Scientist: An exposed phenylalanine sits on a helix of this target, with other aromatic side chains nearby. The protein is a poly(3-hydroxybutyrate) depolymerase from Rhodocyclales, possibly just one domain of it, and the binder is a nanobody.

The target sequence: MSDIVITRKHTLGLRKARAAAERVAADLQARFDLVYTWSDSNSLVFDRPGVAGQLALARHEVALTVRLGLFYRPFRAALEDEIHAYFDREFAG

The starting nanobody, numbered sequentially rather than by an antibody scheme: QVQLVESGGGLVQPGRSLRLSCAASGYTIKNILGAWYRQAPGKQRELVASILGNGLTVYADSVKGRFTISRDNGKNTVYLQMNSLKPEDTAVYYCNVDAGQYWGQGTQVTVSS

In silico complex, binder last:
């Protein structure tokens, strides 16, 4: 079961949405050392000990799921709030 | 090789303070989850404090207001400032870095009259 599930509508178009998703992923890598890769043209996967996640893009939607291990769970609410703030900035239509 | 070297433990009277240090080598702790755990005799190891890569912290209820976790990325070190120590704080304290990946060997803290 995922510990964080966020779905957000957007009107960026797919090219801009991919660019926004990569900016979010790059910032998470810089701040938390989360390594990310594109698993296909519309999906990012990121991972590190205690954290696994996937960001999926659709025509008008971005969806994120994150699974947190024991060591990260106390931060779940704060992490979720921070991700919402990233999405507010990057996927604002 | 990754090493976590803990220091600062000892025997102190109730009400006094100690500062624990966990100096990492062979591993850069910047942006990495850091934590202090403790284990008293006959008890399970418990979280004392955690610090996330962005500086957010979490504390066990029993230590809130008395203990402070911090990190100095320049010295590659995680700290635990322990004020107003009580006998129930007696335990072996363990530094943990990277969500359970690396553990120190533990430092004894004893709070007794």
């Amino acid at each position: 079961m995922s510990d964080i599930v966020i779905t957000r509508k957007h009107t960026l178009g797919l090219r801009k949405a991919r660019a926004a998703a990569e900016r979010v992923a790059a910032d998470l890598q810089a701040r938390f050392d989360l390594v990310y890769t594109w698993s296909d043209s519309n999906s990012l996967v990121f991972d590190r000990p205690g954290v696994a996640g996937q960001l999926a893009l659709a025509r008008h939607e971005v969806a994120l799921t994150v699974r947190l291990g024991l060591f990260y769970r106390p931060f779940r609410a704060a992490l979720e709030d921070e991700i919402h703030a990233y999405f507010d900035r990057e996927f604002a239509g | 090789q990754v090493q976590l070297v803990e220091s600062g433990g000892g025997l102190v009277q109730p009400g006094r303070s100690l500062r624990l240090s966990c100096a990492a080598s062979g591993y850069t702790i910047k942006n990495i989850l850091g934590a202090w755990y403790r284990q008293a005799p006959g008890k399970q190891r418990e979280l004392v404090a955690s610090i996330l890569g962005n500086g957010l912290t979490v504390y066990a209820d029993s230590v809130k207001g008395r203990f402070t976790i911090s990190r100095d990325n320049g010295k590659n070190t995680v700290y635990l400032q322990m004020n107003s120590l009580k006998p129930e704080d007696t335990a072996v304290y363990y530094c943990n870095v990277d969500a359970g990946q690396y553990w120190g060997q533990g430092t004894q803290v004893t709070v007794s009259s």

How do the two meet?

Colleague: All the structures and outcomes here are model predictions, plausible but untested by experiment. That phenylalanine is the target's Phe75, which forms a hydrophobic patch with Phe32, Phe71, Tyr72 and Pro74. The nanobody covers it with its CDR loops and some framework residues. Alongside lie the target's charged Arg31, Asp33, Arg48 and Glu82.

Scientist: For the first trial, would ordering N31T/I32K/G53A give me a better binder than I have now?

Colleague: Yes, a better binder is predicted. In CDR1, Lys32 adds a salt bridge to the target's Asp33, which isoleucine could only rest against, though it also approaches the like-charged Arg48. Thr31 stays against the target's Arg31 and Phe32 but lacks asparagine's hydrogen bond to the Ala30 backbone. In CDR2, Ala53 reaches the target's Phe32, which glycine only grazed. The binder also loses Tyr27's hydrogen bond to Arg48 and Leu52's contact with Phe32. The salt bridge is a plausible gain, but no substitution is isolated. This becomes the template, the design that further trials build on.

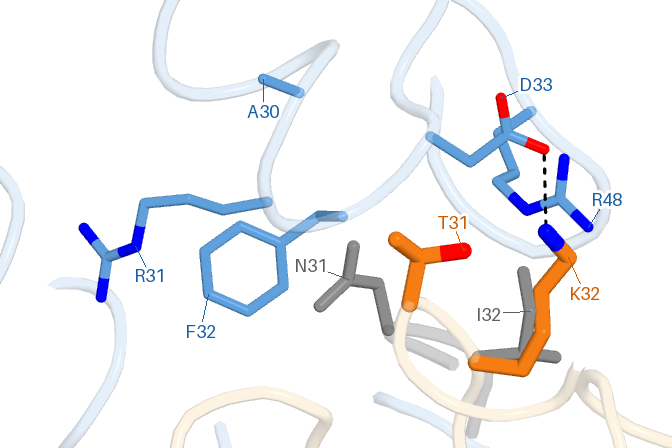
N31T and I32K near the target's Ala30, Arg31, Phe32, Asp33 and Arg48, with old side chains gray, new ones orange and target residues blue. These views use one predicted model apiece and draw its polar contacts as dashes; the discussion ignores those that don't recur across predictions.

Scientist: Verdict on K32G?

Colleague: Strongly detrimental, by prediction. Glycine gives up the salt bridge to the target's Asp33 and hardly reaches Arg48. That suggests the lysine is worth having despite the nearby positive charge, although glycine may also loosen CDR1. The template keeps Lys32.

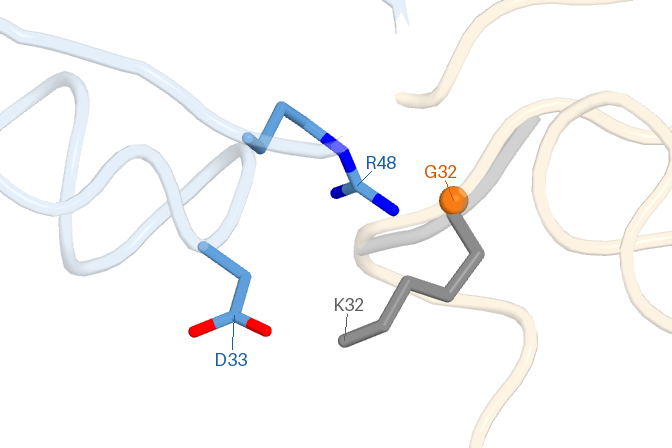
K32G beside the target's Asp33 and Arg48.

Scientist: Is this binder improved by Y27R/L52I/D98L?

Colleague: It appears not; predicted binding worsens sharply. The model cannot place this variant reliably, so I can only reason from the template. There, Asp98 in CDR3 forms a salt bridge with the target's Arg48, Tyr27 in CDR1 skims that arginine, and Leu52 in CDR2 lies against Tyr72 and Phe75. Removing the acid while adding a positive charge nearby could be costly, but isoleucine's different shape may contribute too.

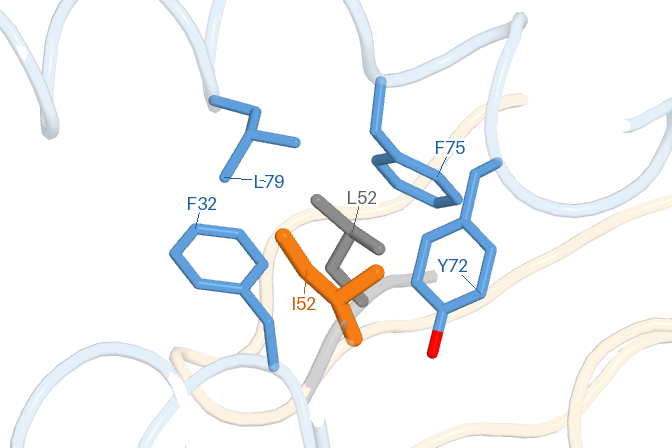
L52I among the target's Phe32, Tyr72, Phe75 and Leu79.

Scientist: Would ordering N54Y get me a better binder?

Colleague: No, the prediction is a worse one. Asn54 in CDR2 touches the target's Phe32 and hydrogen-bonds to Glu82. Tyrosine lies against Arg31 and Phe32 but loses that bond. I infer that a compact polar side chain suits this edge of the site better than a large ring.

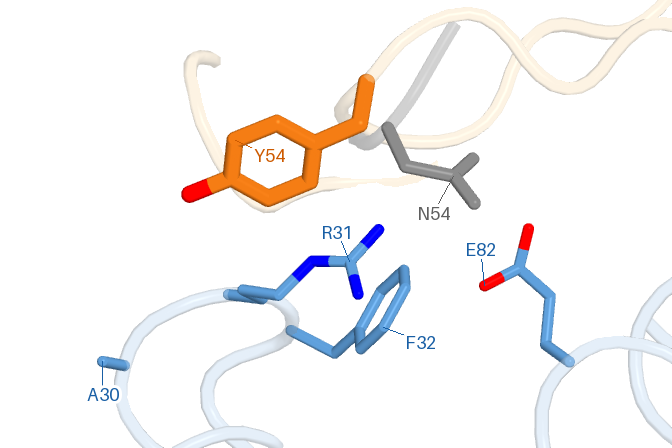
N54Y with the target's Ala30, Arg31, Phe32 and Glu82.

Scientist: Your verdict on A53L/V58I/D98K?

Colleague: Predicted to be very detrimental, with no trustworthy arrangement of the complex. Lysine at 98 would put a positive charge opposite the target's Arg48, replacing attraction with repulsion. The other substitutions enlarge Ala53, against the target's Phe32, and Val58, against Pro74 and Phe75. The charge reversal is an obvious suspect, but crowding could matter as well.

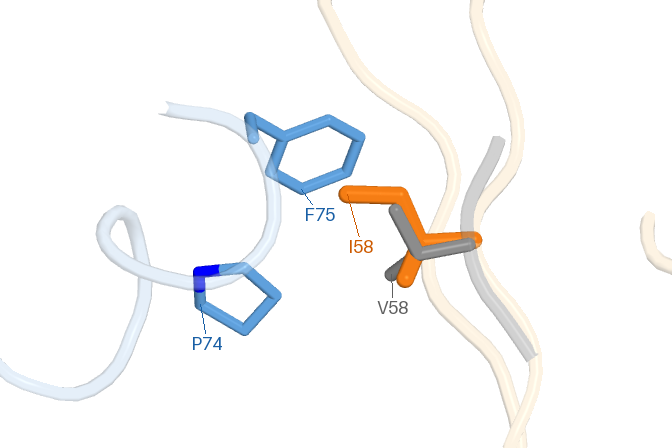
V58I laid onto the template's pose, by the target's Pro74 and Phe75.

Scientist: Does L33R improve the binder?

Colleague: It appears not; computed binding is far worse, and no dependable pose emerges. In the template, Leu33 of CDR1 nestles among the target's Phe71, Tyr72 and Phe75. Arginine would probably bury a long, charged side chain among those rings with no acid to pair with.

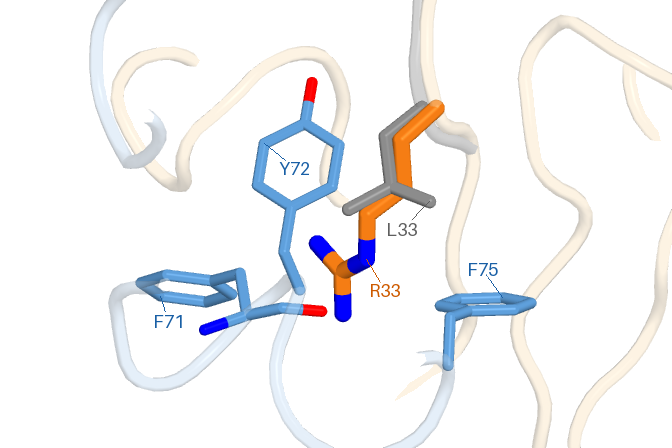
L33R laid onto the template's pose, among the target's Phe71, Tyr72 and Phe75.

Scientist: If I order L56I, do I get a better binder?

Colleague: Yes, a better binder is expected. Leu56 in CDR2 touches the target's Phe75; isoleucine keeps that contact and adds Ala78 on the same helix. The two side chains are equal in size and similarly hydrophobic, so branching closer to the backbone probably fits this surface better. Ile56 joins the template.

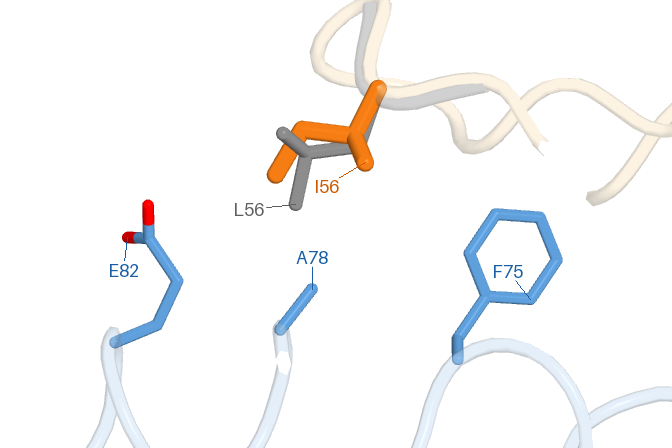
L56I beside the target's Phe75, Ala78 and Glu82.

Scientist: Verdict on L52E/A99D/G100P?

Colleague: Heavily detrimental in the model, which finds no convincing way to dock it. The template's Leu52 meets the target's Tyr72 and Phe75, while Ala99 in CDR3 meets Phi71's ring and Tyr72. Acids at those positions would have to shed water against aromatic surfaces. Proline might also distort CDR3 at Gly100, which only brushes Phe71. The trial cannot separate these effects.

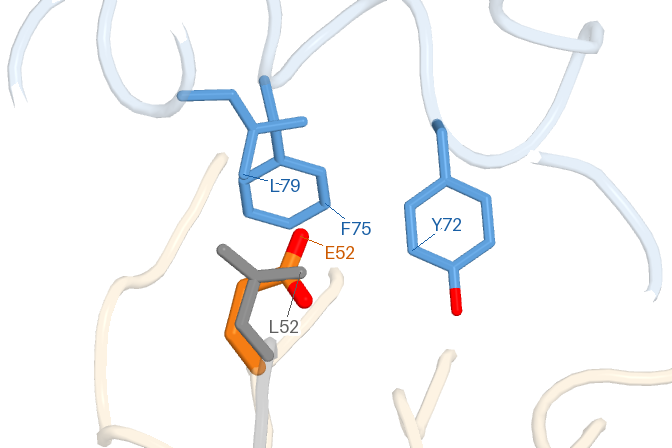
L52E laid onto the template's pose, near the target's Tyr72, Phe75 and Leu79.

Scientist: Is the binder improved by L52V?

Colleague: It appears not; predicted binding worsens. Valine keeps the target's Phe75 but trades Tyr72 for Phe32. The binder's Asn54 gains contact with Arg31, and its Ile56 with Phe32. Meanwhile, its Thr31 leaves those same target residues, its Lys32 stops resting on Arg48, and its Asp98 nears the like-charged Asp33. Shortening this side chain seems to shift the wider interface, unfavorably in this template, so Leu52 stays.

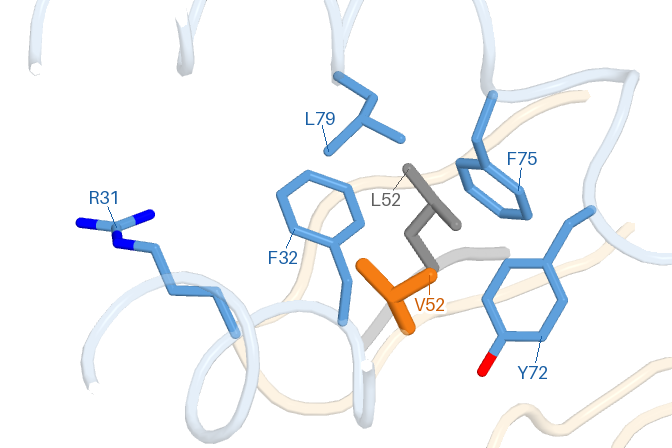
L52V with the target's Arg31, Phe32, Tyr72, Phe75 and Leu79.

Scientist: Would ordering I56L/V58L/N96T give me something better?

Colleague: No, a much worse binder is predicted, and its placement is uncertain. Reverting position 56 undoes an earlier gain at the target's Ala78. Leucine at 58 needs more room than valine against Pro74 and Phe75, and threonine changes a CDR3 position that just grazes Phe71. The reversion probably explains some of the loss, but I cannot apportion the rest.

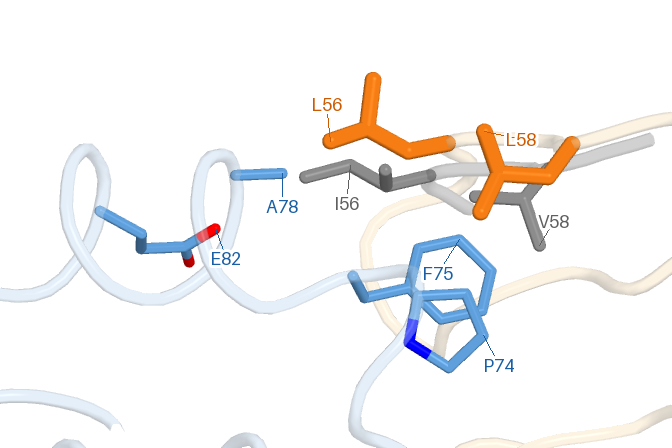
V58L and I56L along the target's Pro74, Phe75, Ala78 and Glu82.

Scientist: What is the verdict on S50Q/V58I/G100L?

Colleague: Strongly detrimental by prediction, with no reliable complex to inspect. Each substitution adds bulk near the aromatic patch: the binder's Ser50 and Val58 in CDR2 already touch the target's Phe75, and its Gly100 is close to Phe71. Overfilling is a reasonable guess. Every variant enlarging Val58 has fared badly, though always with other changes.

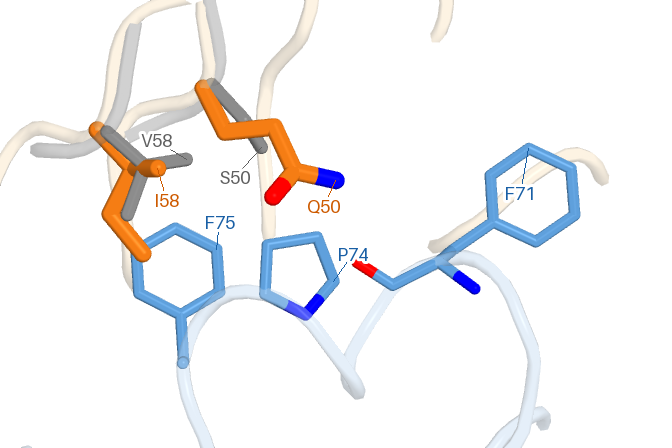
V58I and S50Q laid onto the template's pose, by the target's Phe71, Pro74 and Phe75.

Scientist: Is this binder improved by N54G/T57S/A99G?

Colleague: It appears not; modelled binding worsens. Gly99 lacks the methyl group that met the target's Phe71 and Tyr72, and Gly54 loses the contact with Phe32. Position 57 in CDR2 only skims Phe75 either way. The binder's Leu52 and Ile56 gain contact with Phe32, while its Thr31 leaves Arg31 and Phe32, and its Lys32 no longer rests on Arg48. Lost side-chain contact and more flexible loops could both contribute.

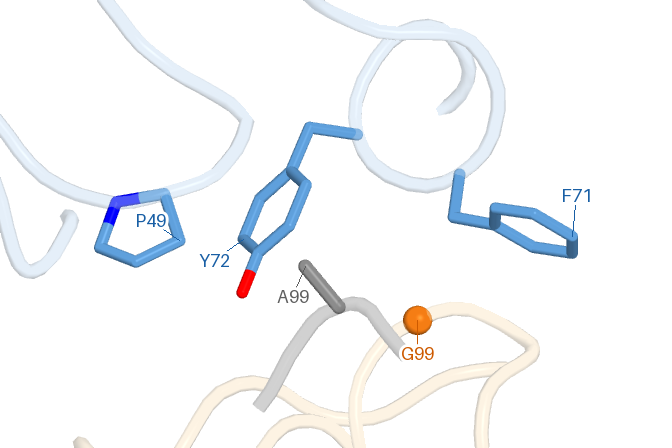
A99G near the target's Pro49, Phe71 and Tyr72.

Scientist: Would ordering A99L give me a better binder?

Colleague: No, a far worse one is expected, and the model cannot settle on a pose. Alanine already reaches the target's Phe71 and Tyr72. Leucine is hydrophobic too, so size is the likely problem: there seems to be room for a methyl group and little more.

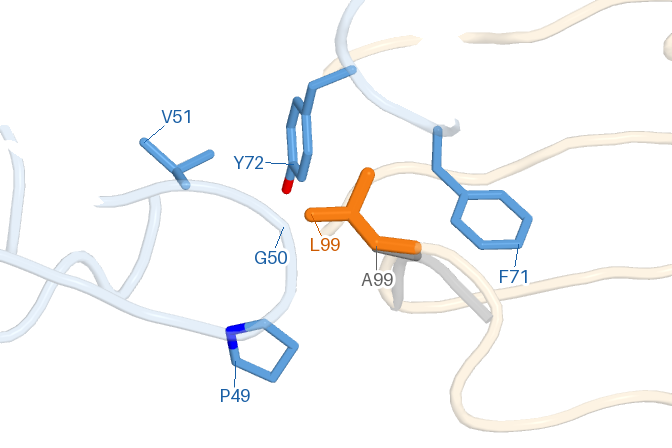
A99L laid onto the template's pose, by the target's Pro49, Gly50, Val51, Phe71 and Tyr72.

Scientist: Verdict on G34A/L52V/N54S?

Colleague: Beneficial, according to the prediction, and it becomes the template. Ser54 leaves the target's Phe32 to lie against Arg31, hydrogen-bonding to that residue's backbone through both its side chain and its own backbone. Val52 again trades Tyr72 for Phe32 while keeping Phe75. The binder's Ala53 gains contact with Arg31, and its Ile56 with Phe32. Its Thr31 leaves Arg31 and Phe32 and hydrogen-bonds to Asp33, while its Lys32 stops resting on Arg48.

L52V alone was unfavorable, so context matters. The new hydrogen bonds may make the shifted arrangement worthwhile. Position 34 in CDR1 has no steady target contact before or after, but alanine could help shape the binder, so serine cannot take sole credit.

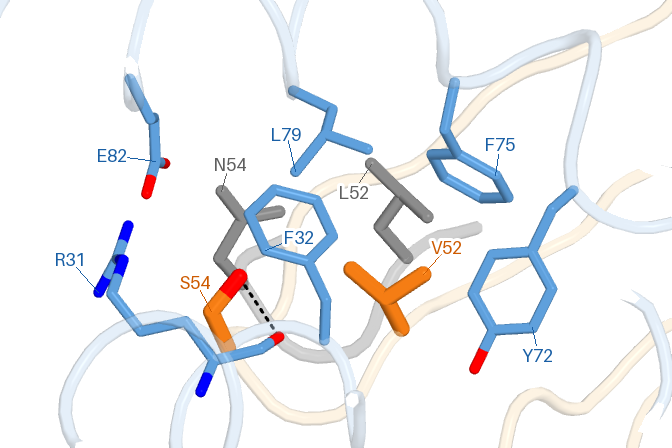
L52V and N54S with the target's Arg31, Phe32, Tyr72, Phe75, Leu79 and Glu82.

Scientist: Does L33Y/S50A/V58N improve this binder?

Colleague: It appears not; predicted binding falls steeply. Tyr33 keeps the target's Tyr72 and Phe75 and adds Phe71, Ala50 still meets Phe75, and Asn58 still meets Pro74 and Phe75. The binder's Thr31 loses its hydrogen bond to Asp33, but the contacts hardly explain so large a drop. A polar amide against hydrophobic rings, or crowding by tyrosine, might be responsible.

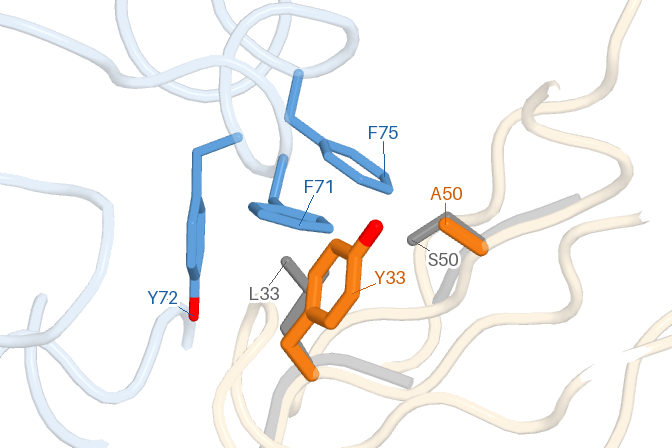
L33Y and S50A beside the target's Phe71, Tyr72 and Phe75.

Scientist: Would ordering L33F/V52Y/A53Y give me a better binder?

Colleague: No, a much worse one is predicted, with no credible docking. Large rings replace the binder's Leu33, against the target's Tyr72 and Phe75; its Val52, against Phe32 and Phe75; and its Ala53, against Arg31. Aromatic side chains can stack well, but together these probably need more space than is available.

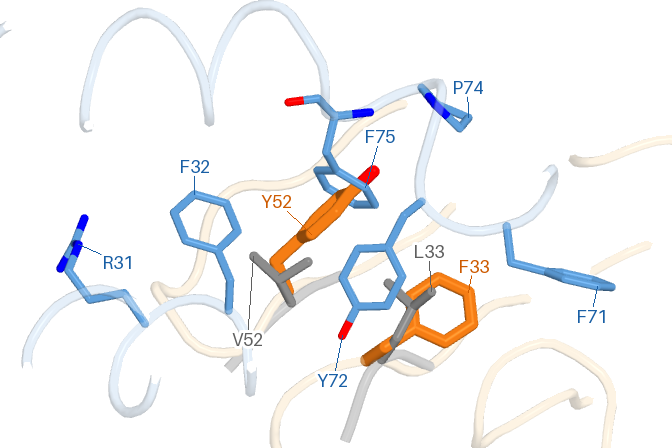
V52Y and L33F laid onto the template's pose, among the target's Arg31, Phe32, Phe71, Tyr72, Pro74 and Phe75.

Scientist: Which design comes out best overall?

Colleague: The template carrying N31T/I32K/G34A/L52V/G53A/N54S/L56I. It is predicted to bind far better than the starting nanobody, and its interface is modelled with confidence.

Its sequence: QVQLVESGGGLVQPGRSLRLSCAASGYTIKTKLAAWYRQAPGKQRELVASIVASGITVYADSVKGRFTISRDNGKNTVYLQMNSLKPEDTAVYYCNVDAGQYWGQGTQVTVSS

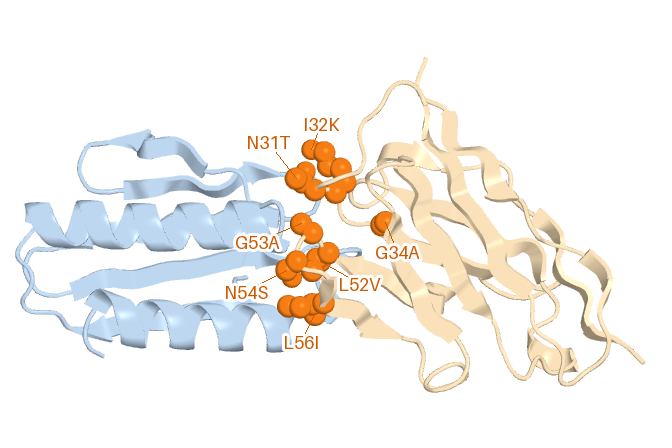
The final complex, with the target pale blue, the binder pale orange and the side chains that differ from the start as orange spheres.

Scientist: So what does this target want from a binder?

Colleague: The predictions favor small to medium, mostly aliphatic side chains against its aromatic patch. The binder's Leu33, Ser50, Val52, Ile56 and Val58 surround the target's Phe75, with Val52 favored only alongside Ala34 and Ser54. The binder's Ala99 meets Phe71 and Tyr72, and its framework residues Tyr37 and Trp103 also cover Phe71.

Around that patch, the predictions favor matched polar partners: the binder's Lys32 and Thr31 for the target's Asp33, its Asp98 for Arg48, and its compact Ser54 for the Arg31 backbone.

They argue against charge at binder position 33, bulk at 99, a large ring at 54 and stripping the side chain from 32. Less certainly, since those substitutions came in groups, they discourage removing the acid at 98, putting acids at 52 or 99, and enlarging the residues around the target's Phe75.